User: The target is the Activator of Hsp90 ATPase homologue 1/2-like C-terminal domain-containing protein from Alkalihalobacillus, and the binder is a nanobody.

Target: MKPYEYSIYIATTPESLWDALTSGELTRNYFFGMKVESDWEEGSKVAFIRKNGEVDVEGEVVLAKPYEELTFTWDHPDVEREEPSVVTYKMKKLAEVVKLTVVHDNVVADDYCDEEDTFRGLNNGWPAILSNLKSYLETGNVLSPMNS

Starting binder: QVQLVESGGGSVQAGGSLRLSCAASGNTLWILATGWFRQAPGKEREGVAALRWGAGSTYYADSVKGRFTVSLDNAKNTVYLQMNSLKPEDTALYYCAAIFGFGPVPKFKEGMYDYWGQGTQVTVSA

The two are predicted to dock like this:
Amino acid sequence: MKPYEYSIYIATTPESLWDALTSGELTRNYFFGMKVESDWEEGSKVAFIRKNGEVDVEGEVVLAKPYEELTFTWDHPDVEREEPSVVTYKMKKLAEVVKLTVVHDNVVADDYCDEEDTFRGLNNGWPAILSNLKSYLETGNVLSPMNS
Amino acid sequence: QVQLVESGGGSVQAGGSLRLSCAASGNTLWILATGWFRQAPGKEREGVAALRWGAGSTYYADSVKGRFTVSLDNAKNTVYLQMNSLKPEDTALYYCAAIFGFGPVPKFKEGMYDYWGQGTQVTVSA
Repeated sequence: MKPYEYSIYIATTPESLWDALTSGELTRNYFFGMKVESDWEEGSKVAFIRKNGEVDVEGEVVLAKPYEELTFTWDHPDVEREEPSVVTYKMKKLAEVVKLTVVHDNVVADDYCDEEDTFRGLNNGWPAILSNLKSYLETGNVLSPMNS
Repeated sequence: QVQLVESGGGSVQAGGSLRLSCAASGNTLWILATGWFRQAPGKEREGVAALRWGAGSTYYADSVKGRFTVSLDNAKNTVYLQMNSLKPEDTALYYCAAIFGFGPVPKFKEGMYDYWGQGTQVTVSA
């Protein structure tokens, strides 16, 4: 199945974007209320922790090139799956903006939702998360707390 | 920011049918899934059925498979649990619960469900 890919442009710096992607104190504001935790070194564990303390996503860092590229595995410990999926954040500075591309690879059909006017499925969820991130970095405010 | 209200509980004789409703209000576009759970007196709460909103994937506990059907009416933001061929063992307080998110449905892991209704009683007489 093809990787999911989505790009946005944010009026920010690569350093600020990296911090927003890697700090749980920041992710809890725009990412469904989830706090990311990791040492962000290749081989380190990654966890996205729900507001109530439950681990929603866990994985392992595959590649960490600060301010440029970050790849980690994406597994739901409470859902049976043959192989974890893989998330890559790619960052490229273009004048006064940073282009952020999210690539979600090794996905299956059940990861998607065919309905267009929802936030369900990775195809609707990633654009919503990234729109929140853009608003957060550019204005200090999110568009929606997403269960915060 | 989501409220869930169950209805449709009651008393029925063994072999009968009931349909439970779980009406959702508030930020319903963020609902990934609705799960039905039940708790009989003196027992731990257990998962019964779950439904992913949108694509409509459904999950059932072995004890109810073939007898219970979960469904969604998107226009009413209401999930139904159709319970057929009821047995006295189905007697319980039935709860609906919802999880926010965009990923896969964790089936019956209660800790992943963010919002819960207050429950509706189902009593099945021998």

Where do they meet?

Advisor: Mostly on the target's loops. In the binder's CDR3, F102 lies against target F32, R120, G121, L122, G125 and I129, while binder K109 pairs with target E54 and D78, and binder D114 with target R50. CDR1 and CDR2 gather around target F119 and R120. Numbering runs sequentially along each chain, not by an antibody scheme. All structures and binding outcomes here are computed, not measured.

User: Each step alters the best design so far, the template. What does I31D+W53A do?

Advisor: It ranks far worse. In the template, binder I31 in CDR1 makes a backbone hydrogen bond to target R120, and binder W53 in CDR2 rests against the same arginine. The variant has no reliable pose. Losing the aromatic cover over R120 may matter, but neither replacement is tested alone.

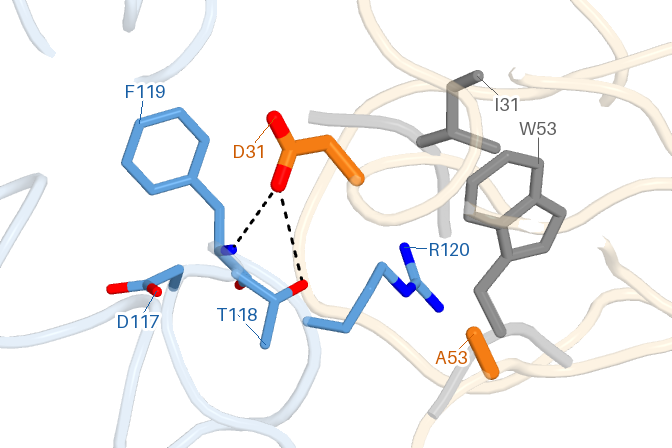
I31D+W53A beside target F119 and R120, with old side chains gray, new ones orange and target residues blue. These views use one predicted model apiece and draw its polar contacts as dashes; the text follows the consensus of the predictions, so the two can differ.

User: What about F100G+G101H in CDR3?

Advisor: That ranks lower. Binder F100 touches target N147 and hydrogen-bonds through its backbone to target R50, whereas glycine holds no steady contact. The new H101 bonds to R50, but binder I99 loses its packing there and binder F102 its backbone bond to target G121. Glycine may leave the loop too flexible.

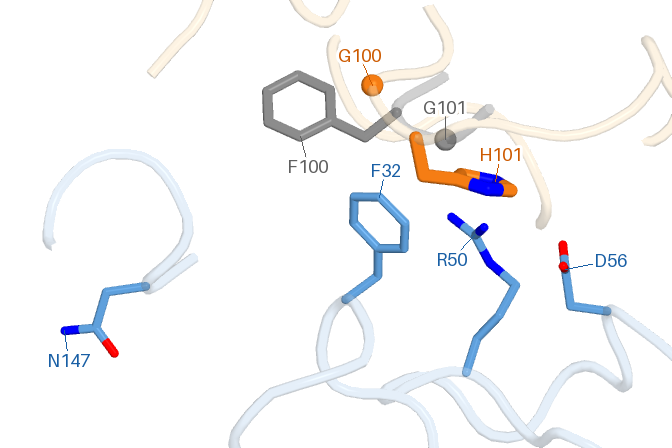
F100G+G101H with target F32, R50, D56 and N147.

User: And W30H+I99Y?

Advisor: The rank is about the same, so the template stays. In CDR1, histidine keeps the tryptophan's packing against target F32, F119 and M146 and adds S148. In CDR3, tyrosine still lies against target R50 and adds a hydrogen bond to target D56. Binder F102 loses its backbone bond, perhaps offsetting these gains.

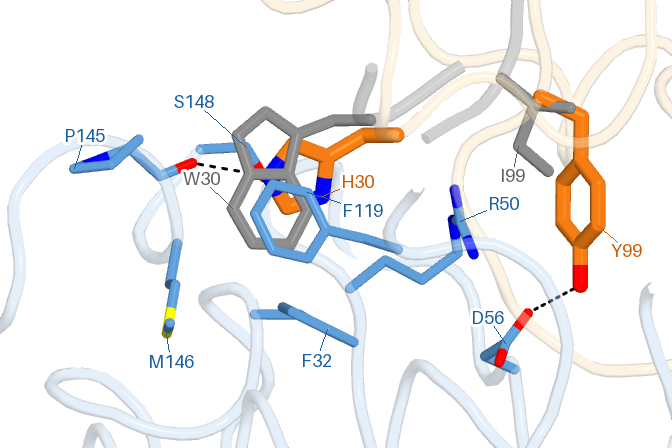
W30H+I99Y among target F32, R50, D56, F119 and M146.

User: How does I31W+G54Q fare?

Advisor: It ranks much lower, and the binder cannot be placed with confidence. Binder I31 bonds to target R120 through its backbone, and G54 in CDR2 only grazes target C113 and E115. Both replacements add bulk, so crowding is a plausible cause.

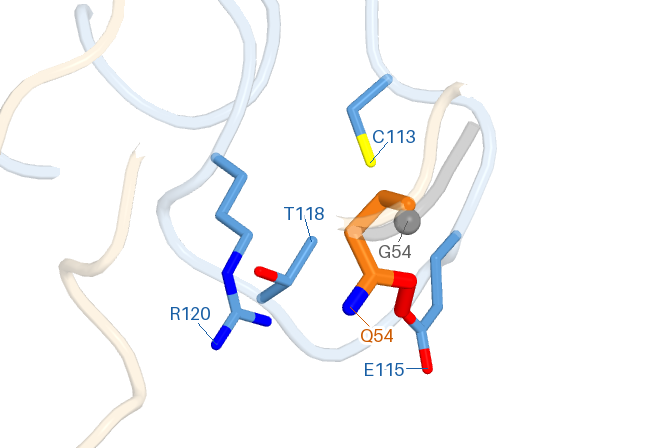
G54Q near target C113, E115, T118 and R120.

User: What happens with F100L+G101A?

Advisor: This step ranks worse. Alanine gains packing against target F32, but leucine keeps neither of the phenylalanine's contacts with target R50 and N147. Binder F102 also loses its backbone bond. The added methyl group apparently cannot make up for these losses.

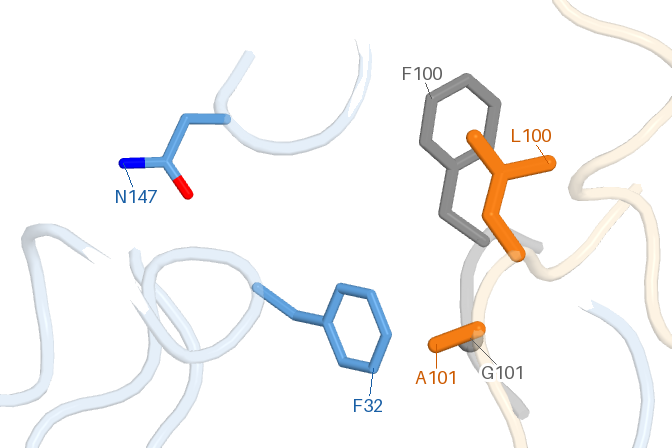
F100L+G101A beside target F32 and N147.

User: And L32F+P104G?

Advisor: It ranks about level and is not kept. Binder position 32 in CDR1 only brushes target R120 with either side chain. In CDR3, proline's packing against target H76 and V79 gives way to a backbone hydrogen bond from glycine to H76, possibly an even trade.

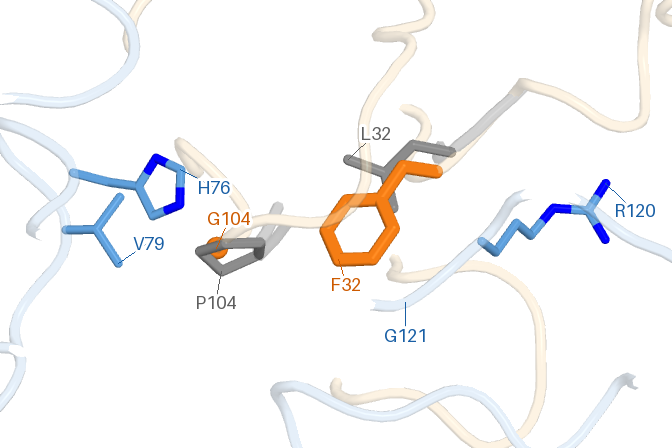
L32F+P104G with target H76, V79, R120 and G121.

User: What does L29P+W30Y do in CDR1?

Advisor: It ranks better and becomes the template. Tyrosine keeps an aromatic ring against target F119 and M146, gives up target F32 and adds a hydrogen bond to target S144. Proline makes less contact with F119 than leucine does. Around target R120, binder L32 gains packing and W53 a backbone hydrogen bond, while binder T28 loses its bond. The tyrosine hydroxyl, a loop stiffened by proline, or both could be responsible.

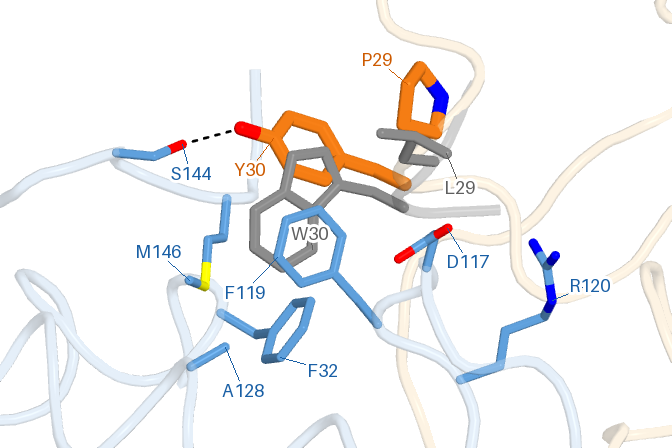
L29P+W30Y among target F32, F119, R120, S144 and M146.

User: From there, how does R52G+F100L do?

Advisor: It ranks far lower. R52 in CDR2 only skims the target in this template, and glycine makes no lasting contact. Leucine loses the phenylalanine's backbone bond to target R50 and packing against target N147. Binder Y30 also trades target S144 for nearby backbone contacts, and binder F102 loses its bond to target G121, suggesting a disturbance across several loops.

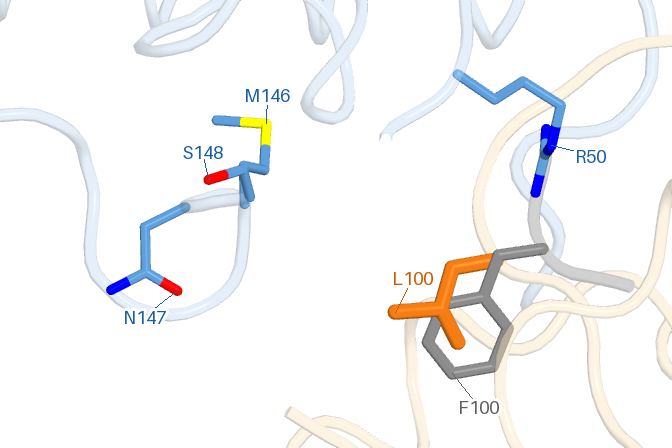
F100L near target R50, M146, N147 and S148.

User: What about S57T+I99E?

Advisor: The pair ranks much worse, with no dependable pose. S57 in CDR2 has no steady contact in the template, while binder I99 lies against target R50. Glutamate might seem a natural partner for that arginine, but target D56 is close by and could repel it.

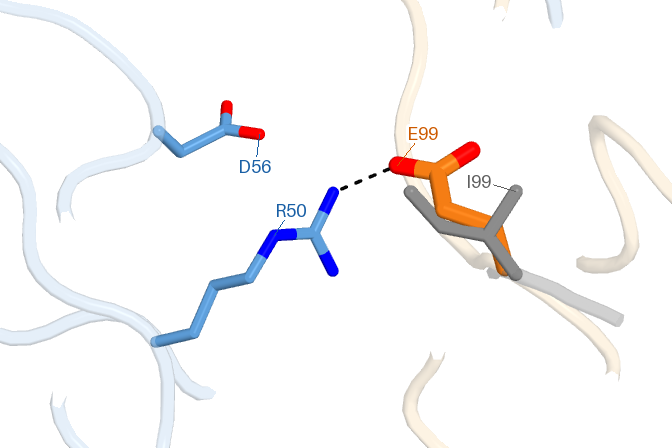
I99E beside target R50 and D56.

User: And K109R+D114S in CDR3?

Advisor: This ranks higher and is carried forward. Arginine retains the lysine's salt bridges to target E54 and D78 and adds a hydrogen bond to the backbone of target V55. Its broad guanidinium group seems suited to this cluster of acceptors. Serine gives up the aspartate's salt bridge to target R50 and bonds to target S148, which binder Y115 now touches too. The step does not separate the two effects.

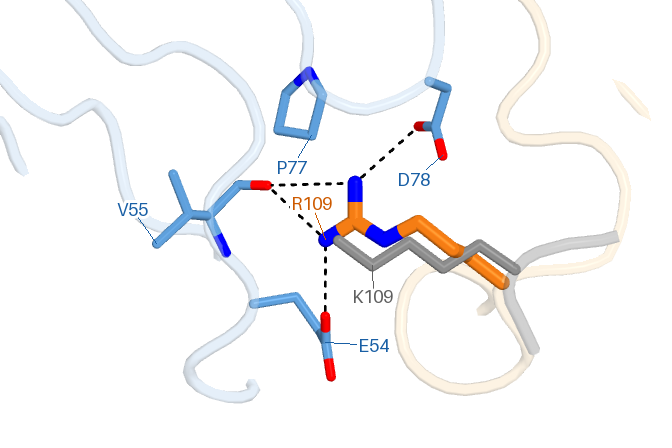
K109R with target E54, V55, P77 and D78.

User: What comes of F100R+F102G?

Advisor: It ranks far worse, and no convincing pose emerges. The template's F102 fills a largely hydrophobic pocket that includes target F31, F32, W74, L122 and I129, which glycine would leave empty. Arginine at binder position 100 would also bring positive charge near target R50. Either could be costly.

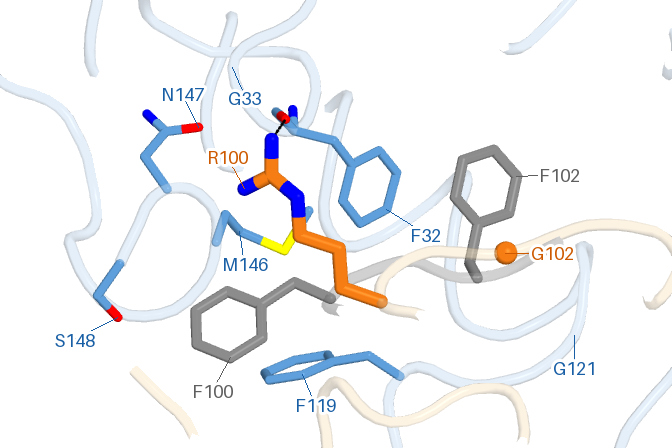
F100R+F102G among target F32, F119, G121 and N147.

User: How about F100V+S114D?

Advisor: It ranks better, making it the new template. Valine keeps the backbone bond to target R50 and the packing against N147, and exchanges target S148 for F32. Restoring aspartate recovers the salt bridge to R50, and binder D114 and Y115 both hydrogen-bond to target N147. Binder Y30 gains packing against target F32. The compact valine may let its neighbors settle closer, though the restored charge may also contribute.

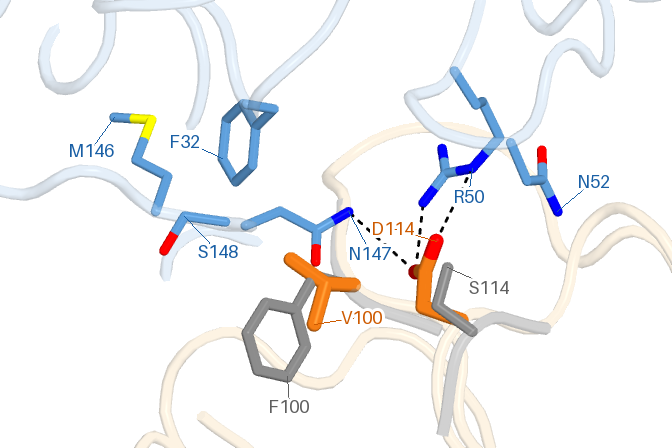
F100V+S114D with target F32, R50, N147 and S148.

User: What does Y30R+G101R do?

Advisor: That ranks much lower. Binder R30 loses the tyrosine's contacts with target S144 and M146, bonding instead to the backbone of target S148. Where glycine hardly touches the target, binder R101 reaches target D56 and H76, but it sits close to the positive target R50. Repulsion and lost contacts, including binder W53's bond to target R120, may outweigh the new salt bridge to D56.

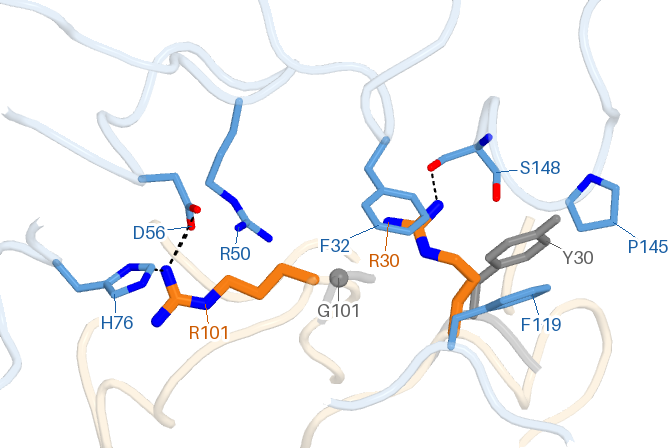
Y30R+G101R among target F32, R50, D56, H76 and S148.

User: And W53K+M112Y?

Advisor: It ranks far worse, leaving the pose uncertain. Lysine puts a positive charge where the binder's tryptophan covers target R120. In CDR3, the flexible M112 fits against target R50, E54 and D56, where a rigid ring may not. Both explanations are tentative.

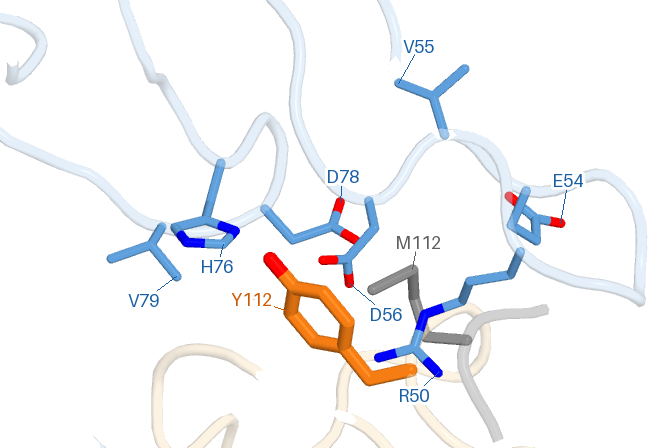
M112Y near target R50, E54, D56 and H76.

User: How does Y30F+G54D turn out?

Advisor: It ranks far lower and yields no trustworthy pose. Phenylalanine lacks the hydroxyl that binder Y30 can offer target S144, and aspartate adds negative charge where binder G54 grazes target E115. The loss cannot be assigned to either alone.

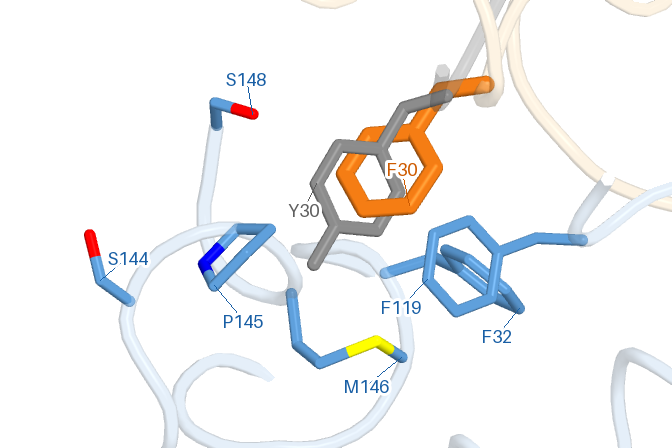
Y30F beside target F32, F119, S144 and M146.

User: What about R52N+V100I?

Advisor: This step ranks much worse. In this template, binder R52 forms a salt bridge with target E115, while asparagine finds no steady partner. Isoleucine keeps the backbone bond to target R50 but loses valine's packing against target F32 and N147, perhaps because it is slightly too large. Binder L32's packing and W53's hydrogen bond at target R120 also disappear.

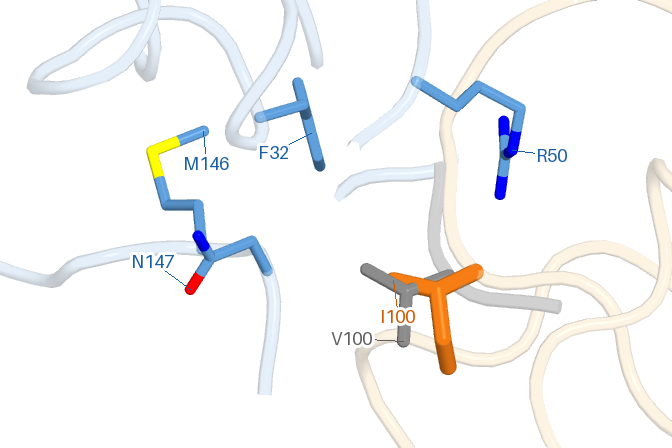
V100I with target F32, R50, M146 and N147.

User: Which design is best overall?

Advisor: The one carrying L29P+W30Y+F100V+K109R, with binder D114 back as it starts. It ranks far better than the starting design, and its interface is confidently predicted.

Final binder: QVQLVESGGGSVQAGGSLRLSCAASGNTPYILATGWFRQAPGKEREGVAALRWGAGSTYYADSVKGRFTVSLDNAKNTVYLQMNSLKPEDTALYYCAAIVGFGPVPKFREGMYDYWGQGTQVTVSA

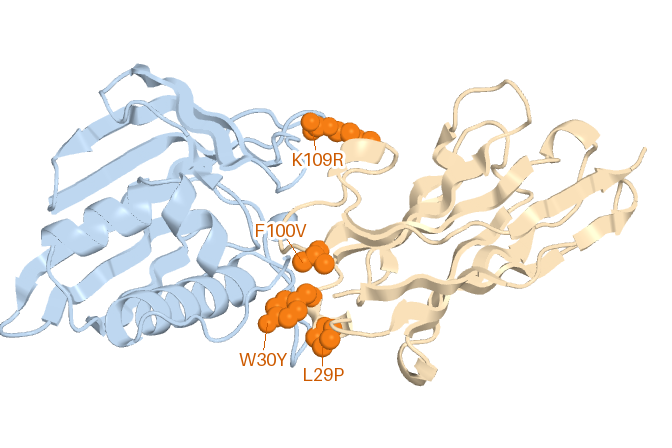
The whole final complex, with the target pale blue, the binder pale orange and side chains that differ from the start as orange spheres.

User: What does this target want from a binder?

Advisor: The predictions favor an aromatic anchor, binder F102, in the hydrophobic pocket, preceded by a compact V100 and a minimal G101. Around target R50, they favor hydrophobic packing from binder I99 and M112 and an acidic partner in D114. Binder R109 suits the acidic target pair E54 and D78.

In CDR1 and CDR2, they favor P29 together with a ring at position 30 that covers target F119 and M146 and can bond to S144. Binder I31, L32 and W53 hold target R120 through packing and backbone bonds, and binder R52 pairs with target E115.

The predictions argue against emptying the pocket, removing W53, placing like charges together, or using glycine, leucine, isoleucine or arginine at binder position 100. Since every step pairs two replacements, these preferences for single positions remain inferences.